A protein surface made largely of beta strands poses a mixed chemical problem: greasy side chains lie next to charged ones, and a binder has to cover the former without leaving the latter cut off from water and unpaired. The target here, a coenzyme Q-binding protein COQ10 START domain-containing protein from a Euryarchaeota archaeon, presented such a surface to a nanobody of 119 residues. All structures and effects on binding were computed, not measured.

The target sequence was: MPRSVTREAHFADGAAAIAWSMITTPSEWTAWMPDLKMVLRMEEGDLQPDERIITYAAIRSRPSEHHWINESSSSDHLTLRLEQEMRLDRLSLQAIDHLVHRWSRSRDEEGELFTFTIEWEFTGFIGRLFLNRIARSTFTATAQRTIENLVNAVVHLMQERGQQQPEEE

The starting nanobody was: QVQLQESGGGLVQAGGSLRLSCAASGTISSLNDMGWYRQAPGKQREWVAGIFDDGIIFYADFVKGRFTISRDNAKNTVFLQMNSLKPEDTAVYYCNRLPANAAFPSEPWGKGTQVTVSS

Folding the sequences together gives this model.
Amino acid sequence: MPRSVTREAHFADGAAAIAWSMITTPSEWTAWMPDLKMVLRMEEGDLQPDERIITYAAIRSRPSEHHWINESSSSDHLTLRLEQEMRLDRLSLQAIDHLVHRWSRSRDEEGELFTFTIEWEFTGFIGRLFLNRIARSTFTATAQRTIENLVNAVVHLMQERGQQQPEEE
Amino acid sequence: QVQLQESGGGLVQAGGSLRLSCAASGTISSLNDMGWYRQAPGKQREWVAGIFDDGIIFYADFVKGRFTISRDNAKNTVFLQMNSLKPEDTAVYYCNRLPANAAFPSEPWGKGTQVTVSS
């Protein structure tokens, strides 16, 4: 059974549209996603079914490369699955066999609720409880920073738009 | 405006080595995030390697440790040391800024430098 961590944020309608656009536009991910240095796509425009997206990140100067598959996407969800064949870092103790990033949006009494979930599963024998504890701590921090960065980026963009005055004098 | 000039290509036997250079000319600019690309006849241009202003380096999977990107900040020059060359490395090699917004640069490309690896 996969393990998961989830983080959430609420947006008013105008901010929600901006947030969803940032989530579903890979070309903008380097502007707000934590530690992300570069994104590569073979497609242009909207996300396509089964599209591969390659992300390059550096944490404490340690580079990583992840190949994601757009497993499903719609107006209210996005699921990206990590391909196992692209684990290049020999420093990993045990390969995570299943790693998924899920975004969803829905409406509740406070506005638009955005949810980001990291889901994972180990296949190894040794220290599975220990490895899951470390992974949970790491992915919790990642999910928290991801949601916080999204909120900050949305707020910043809205402030820029509100500050754009006709320069007319 | 910045003009990029690639050099160092040539004909080499499989297993050989070449060192490519990329120099900025014209208007001085900071080449903070730079990379190498290549395009074989009839194929799409593909990214090869990149170096960020903070020194972080990435390589495409096909490099497999055979190439090394480096930069001389004093000379505003980026290099690609290519070892253990294979016939499939035959292509025109270009330098440019690293992909931004998930896309290759749309700005003008240099003429590139031809690398031909014979079997």

Residues are numbered sequentially along each chain, not by an antibody scheme. In the starting model, the binder's CDR2 loop lay over target K37 and the stretch from Y56 to P63. Its CDR3 loop reached target S27 and M38 through R41, while its framework residue W47 rested on target M38, L40 and Y56. Each variant was built from the incumbent, the best design up to that point, and compared with it.

F52R, in CDR2, was predicted to impair binding severely. Binder F52 had rested against target K37, whereas the arginine variant could not be placed reliably on the target. Lysine offers a hydrocarbon stem that suits an aromatic ring, so the mutation probably traded useful packing for repulsion between positive charges.

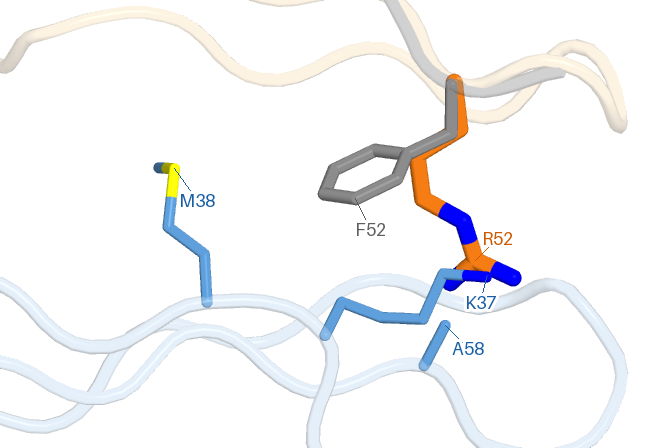
F52R is overlaid on the earlier pose, with the old side chain gray, the new one orange, and target K37, M38 and A58 blue. These views use one predicted model apiece and draw its polar contacts as dashes; some don't hold up in repeat predictions, and the text doesn't count them.

The CDR2 mutation I57L also impaired predicted binding by a wide margin. Binder I57 had only grazed target P63, yet the leucine variant had no dependable bound structure. So marginal a contact did not explain the loss.

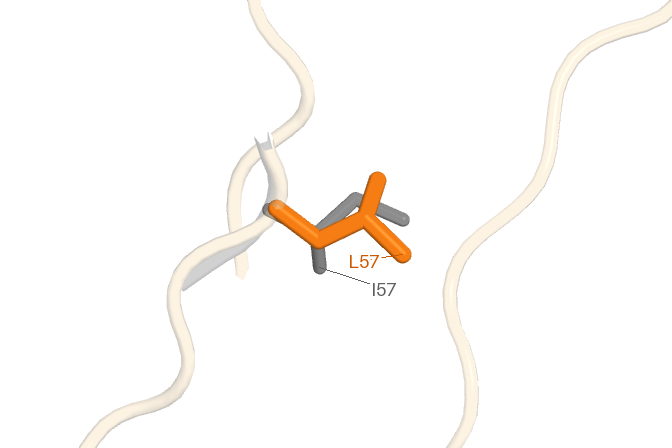
I57L is shown with no target residue near enough to draw.

In CDR3, L98F was predicted to impair binding greatly. The leucine had sat against target M38, and with phenylalanine the model found no convincing arrangement of the complex. Both side chains are hydrophobic, which suggested that the size or rigidity of the ring was the difficulty.

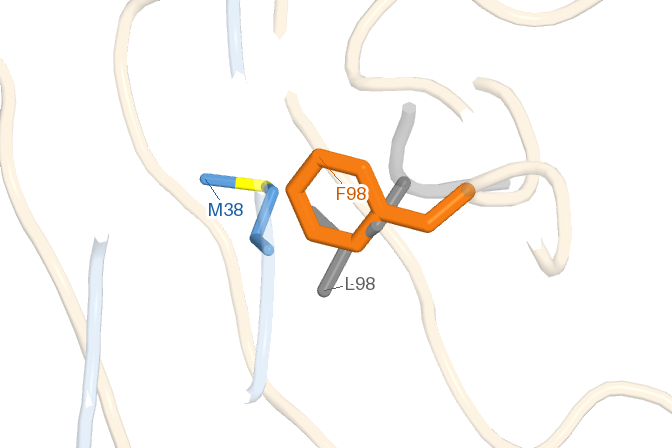
L98F is superimposed on the earlier pose beside target M38.

A102F, farther along CDR3, strongly impaired modelled binding. The small alanine had touched target S27, V39 and R41, while the variant's position was too uncertain to assign contacts. A site that accommodated a methyl group may have had no room for a benzyl group in that pose.

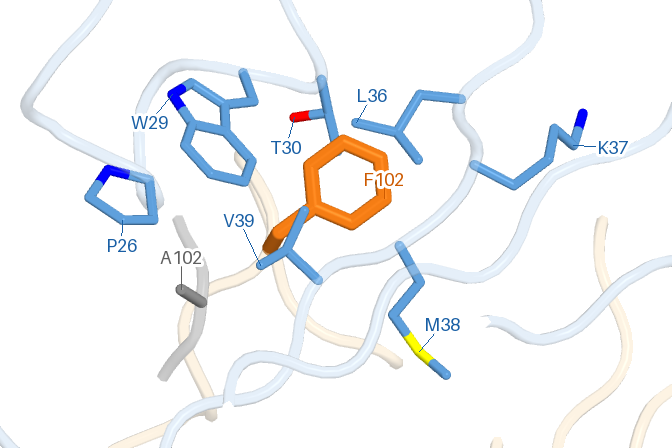
A102F is laid onto the earlier pose among target residues including W29, T30, M38 and V39.

The CDR3 mutation F104V was predicted to improve binding, and this variant became the incumbent. Binder F104 had merely brushed target L40, and the valine made no consistent contact, but the nanobody shifted on the target. Its framework K64 gained a salt bridge to target E65, while its P99 left target M38 and L40 and its A102 left target S27. The benefit therefore seemed indirect: removing a bulky, little-used ring may have allowed a better overall seating.

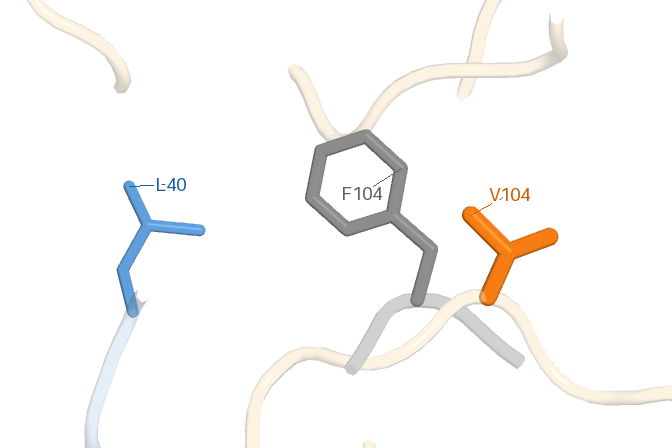
F104V is shown with target L40.

With V104 carried forward, F58L in CDR2 and N101Q in CDR3 were tried together and were predicted to impair binding sharply. Binder F58 had covered target K37, Y56, A57 and P63, whereas N101 had scarcely reached target S27. No reliable complex emerged for the double mutant. Loss of the broad aromatic face was the likelier cause, although this variant could not separate the two mutations.

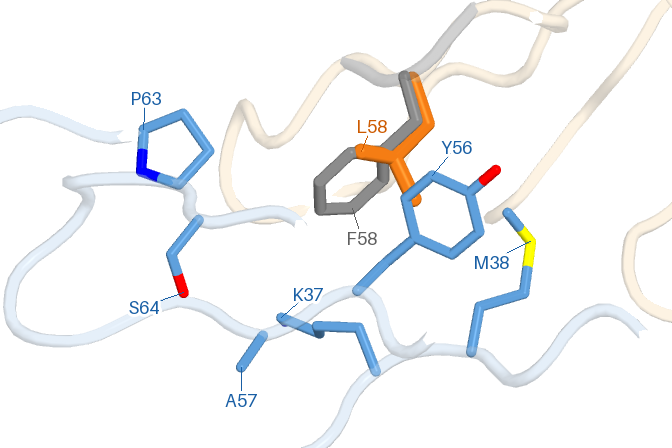
F58L is overlaid on the earlier pose near target K37, Y56, A57 and P63.

I56M, in CDR2, caused a large impairment of predicted binding. The isoleucine had nestled against target A58, S61 and P63, and the methionine variant lacked a well-defined pose. Methionine is similarly nonpolar but longer and more flexible, so this patch may have depended on a compact, branched shape.

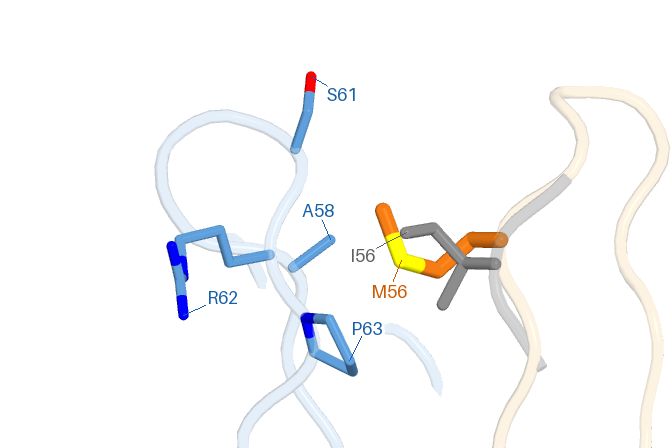
I56M is shown beside target A58, S61, R62 and P63.

Combining D33N in CDR1 with A102P in CDR3 was predicted to improve binding, and both mutations passed into the new incumbent. Binder position 33 made no lasting target contact as either aspartate or asparagine. A102 had by then lost its steady contacts too, but the proline settled against target M38 and L40. Its small nonpolar ring suited those side chains and could also have stiffened the loop. Still, removing the charge at position 33 might have helped indirectly, so the credit belonged to the pair.

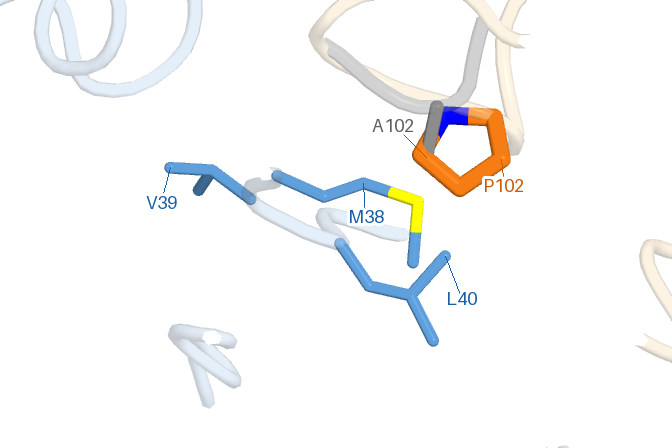
A102P is shown with target M38, V39 and L40.

The adjacent CDR2 mutations F58Y and Y59Q together impaired computed binding substantially. Like the phenylalanine before it, binder Y58 lay against target K37, Y56 and P63, and it added a hydrogen bond to the backbone of target A57. However, it lost target M38, binder I56 lost target A58, and Q59 gave up the faint contact that Y59 had made with target E65. The new hydrogen bond apparently did not repay the disturbed packing, though neither mutation could be blamed alone.

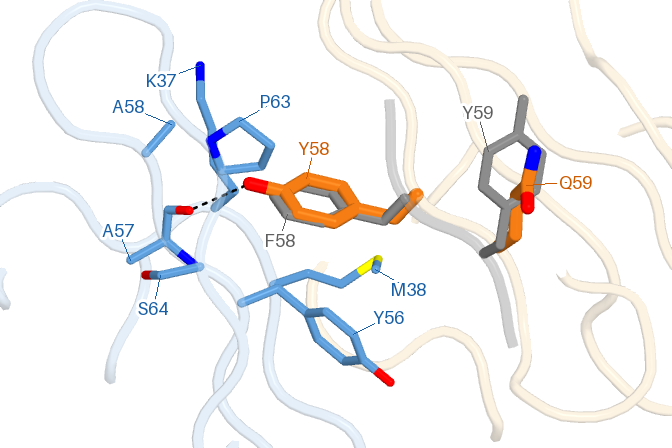
F58Y and Y59Q are shown with target residues including K37, M38, Y56, A57, A58 and P63.

F58V by itself was predicted to impair binding heavily. Where the ring had spanned target K37, M38, Y56 and P63, the valine reached only Y56. The pose moved, and binder F52 came away from target M38. This variant isolated the importance of position 58, which appeared to need a side chain wide enough to bridge neighbouring strands.

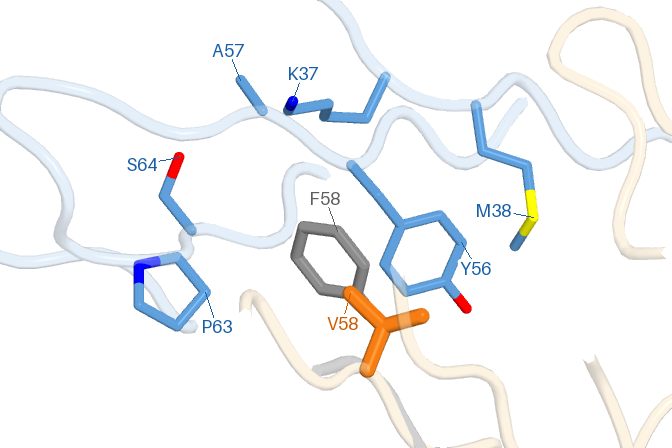
F58V is shown near target K37, M38, Y56 and P63.

For I56D in CDR2, the prediction was severely impaired binding. The isoleucine's contacts with target A58, S61 and P63 gave way to a complex that could not be modelled with confidence. Burying a carboxylate against these uncharged residues would probably be costly. Together with the methionine result, this suggested that both shape and nonpolar character mattered here.

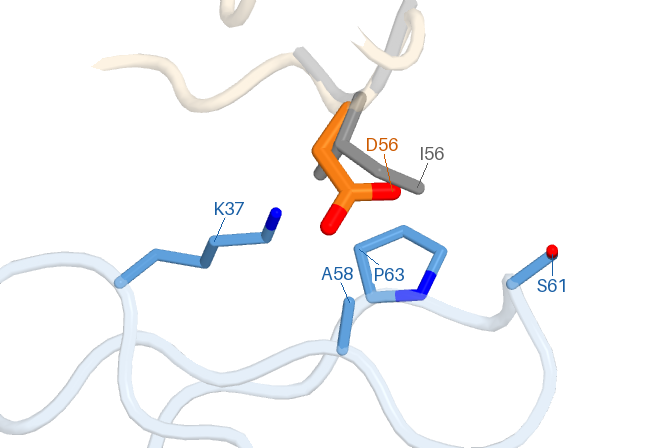
I56D is superimposed on the earlier pose with target K37, A58, S61 and P63.

Predicted binding was greatly impaired by the CDR2 mutation F52I. In the incumbent, the ring lay across both target K37 and M38, but the isoleucine variant found no trustworthy placement. Unlike arginine, isoleucine brought no charge, so hydrophobicity alone seemed a poor substitute for the flat aromatic surface.

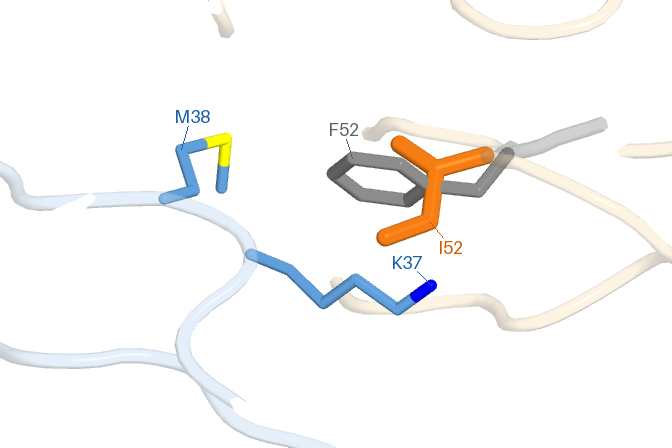
F52I is laid onto the earlier pose beside target K37 and M38.

D54E, also in CDR2, was predicted to impair binding, though less drastically. Both aspartate and glutamate formed a salt bridge with target K37, so the contacts alone did not account for the difference. One possibility was that the longer side chain gave up more freedom to make the same interaction.

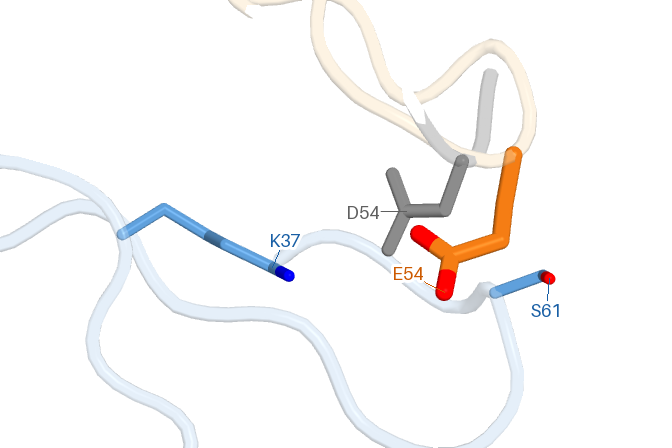
D54E is shown with target K37 and S61.

Exchanging one isomer for another, L98I in CDR3 impaired modelled binding. The isoleucine still met target M38, but the loop's other contacts changed. Binder A100 lost its packing against target T30 and its backbone hydrogen bond to target V39, while binder P102 left target M38 and picked up target E28. Branching closer to the backbone may have nudged the loop out of register.

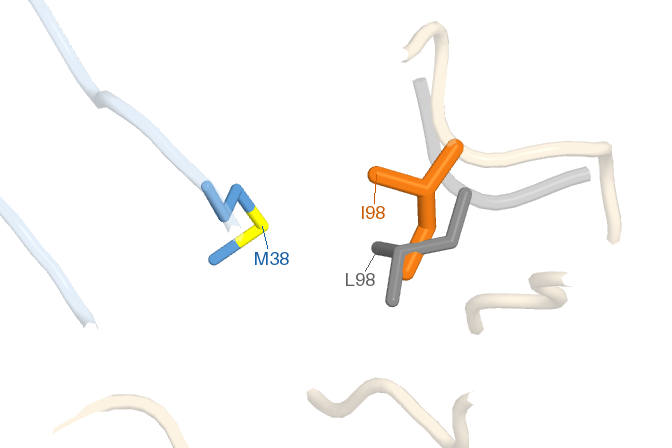
L98I is shown next to target M38.

The charge reversal D54K in CDR2 was predicted to impair binding drastically. The aspartate had paired with target K37, and the lysine variant yielded no credible bound pose. Replacing an attraction with a repulsion was the probable reason, and the milder effect of glutamate suggested that charge mattered even more than length.

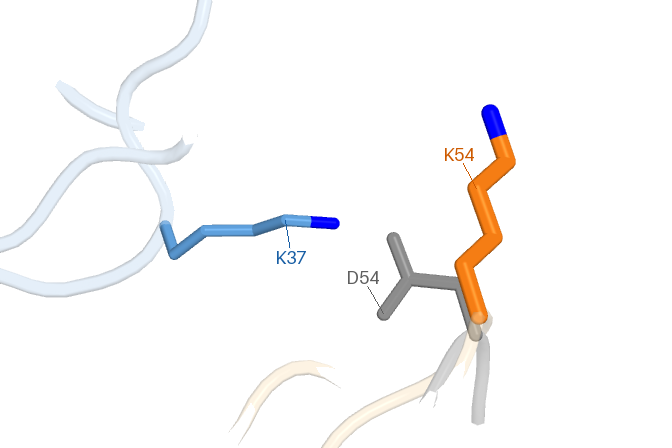
D54K is overlaid on the earlier pose with target K37.

With A100I in CDR3, computed binding was strongly impaired. The alanine had tucked against target T30 while its backbone hydrogen-bonded to that of target V39, whereas the isoleucine only skimmed target L40. The nanobody moved, separating its K64 from target E65 and its P102 from target M38. A bond between backbones requires close approach, which the larger side chain probably prevented.

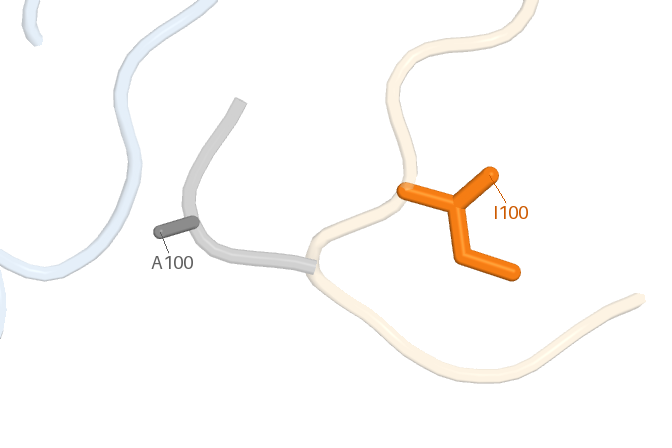
A100I is shown with the old binder laid onto the new pose and no target residue close enough to draw.

F52G, which removed a CDR2 side chain entirely, was predicted to impair binding profoundly. Glycine had nothing to lay against target K37 and M38, and the variant's placement was unresolved. Added backbone flexibility may have contributed, but loss of the ring was the feature shared with the arginine and isoleucine variants.

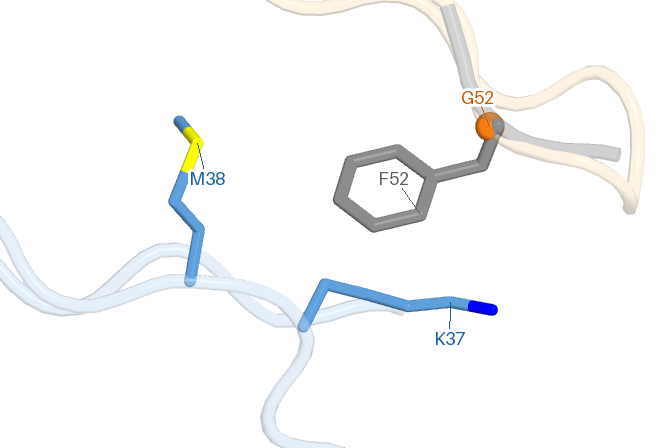
F52G is superimposed on the earlier pose near target K37 and M38.

V104H, in CDR3, was predicted to improve binding and replaced the incumbent. The valine had made only glancing contact with target E44. The histidine lay against E44, hydrogen-bonded to it, and also formed hydrogen bonds to the backbone of target R41 and M42. Elsewhere, binder I56, N101 and A103 gained packing against target K37, R41 and M42, respectively. An imidazole ring can both donate and accept hydrogen bonds, which likely suited this polar loop in a way that neither phenylalanine nor valine could.

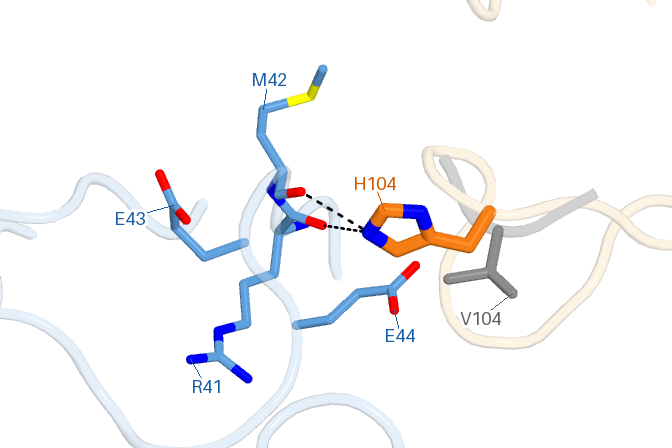
V104H is shown with target R41, M42, E43 and E44.

That variant was the best design overall. It differed from the start by D33N, A102P and F104H, the last reached by way of valine. Together these mutations were predicted to improve binding greatly, and the interface was modelled with confidence.

Its sequence was: QVQLQESGGGLVQAGGSLRLSCAASGTISSLNNMGWYRQAPGKQREWVAGIFDDGIIFYADFVKGRFTISRDNAKNTVFLQMNSLKPEDTAVYYCNRLPANPAHPSEPWGKGTQVTVSS

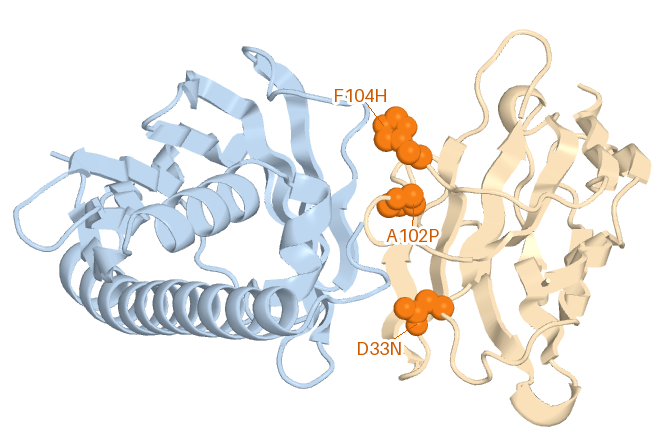
The whole final complex is shown with the target pale blue, the binder pale orange, and side chains that differ from the start as orange spheres.

The predictions favored a binder closely fitted around target K37, M38 and Y56. Binder F52 and F58 supplied broad aromatic faces, alongside W47, which was never varied. Binder I56 provided a compact nonpolar fit against target A58 and S61, and D54 offered a short acidic partner for target K37. Binder K64 paired with target E65, although binder D61 remained near that same negative charge, a possible liability that went untested.

In CDR3, the predictions favored leucine at 98 against target M38 and a small residue at 100, where the backbone met target V39. Proline at 102, tested only together with N33, covered target M38 and L40, and histidine at 104 engaged the target's R41 to E44 loop through hydrogen bonds. The changes they argued against were losing the rings at binder positions 52 and 58, placing positive charge beside target K37, putting an acid at binder position 56, and adding much bulk at 98, 100 or 102. Even conservative exchanges at 54, 56, 57 and 98 were disfavored, suggesting that this target wanted a precise shape over its strands and a hydrogen-bonding partner at its polar edge.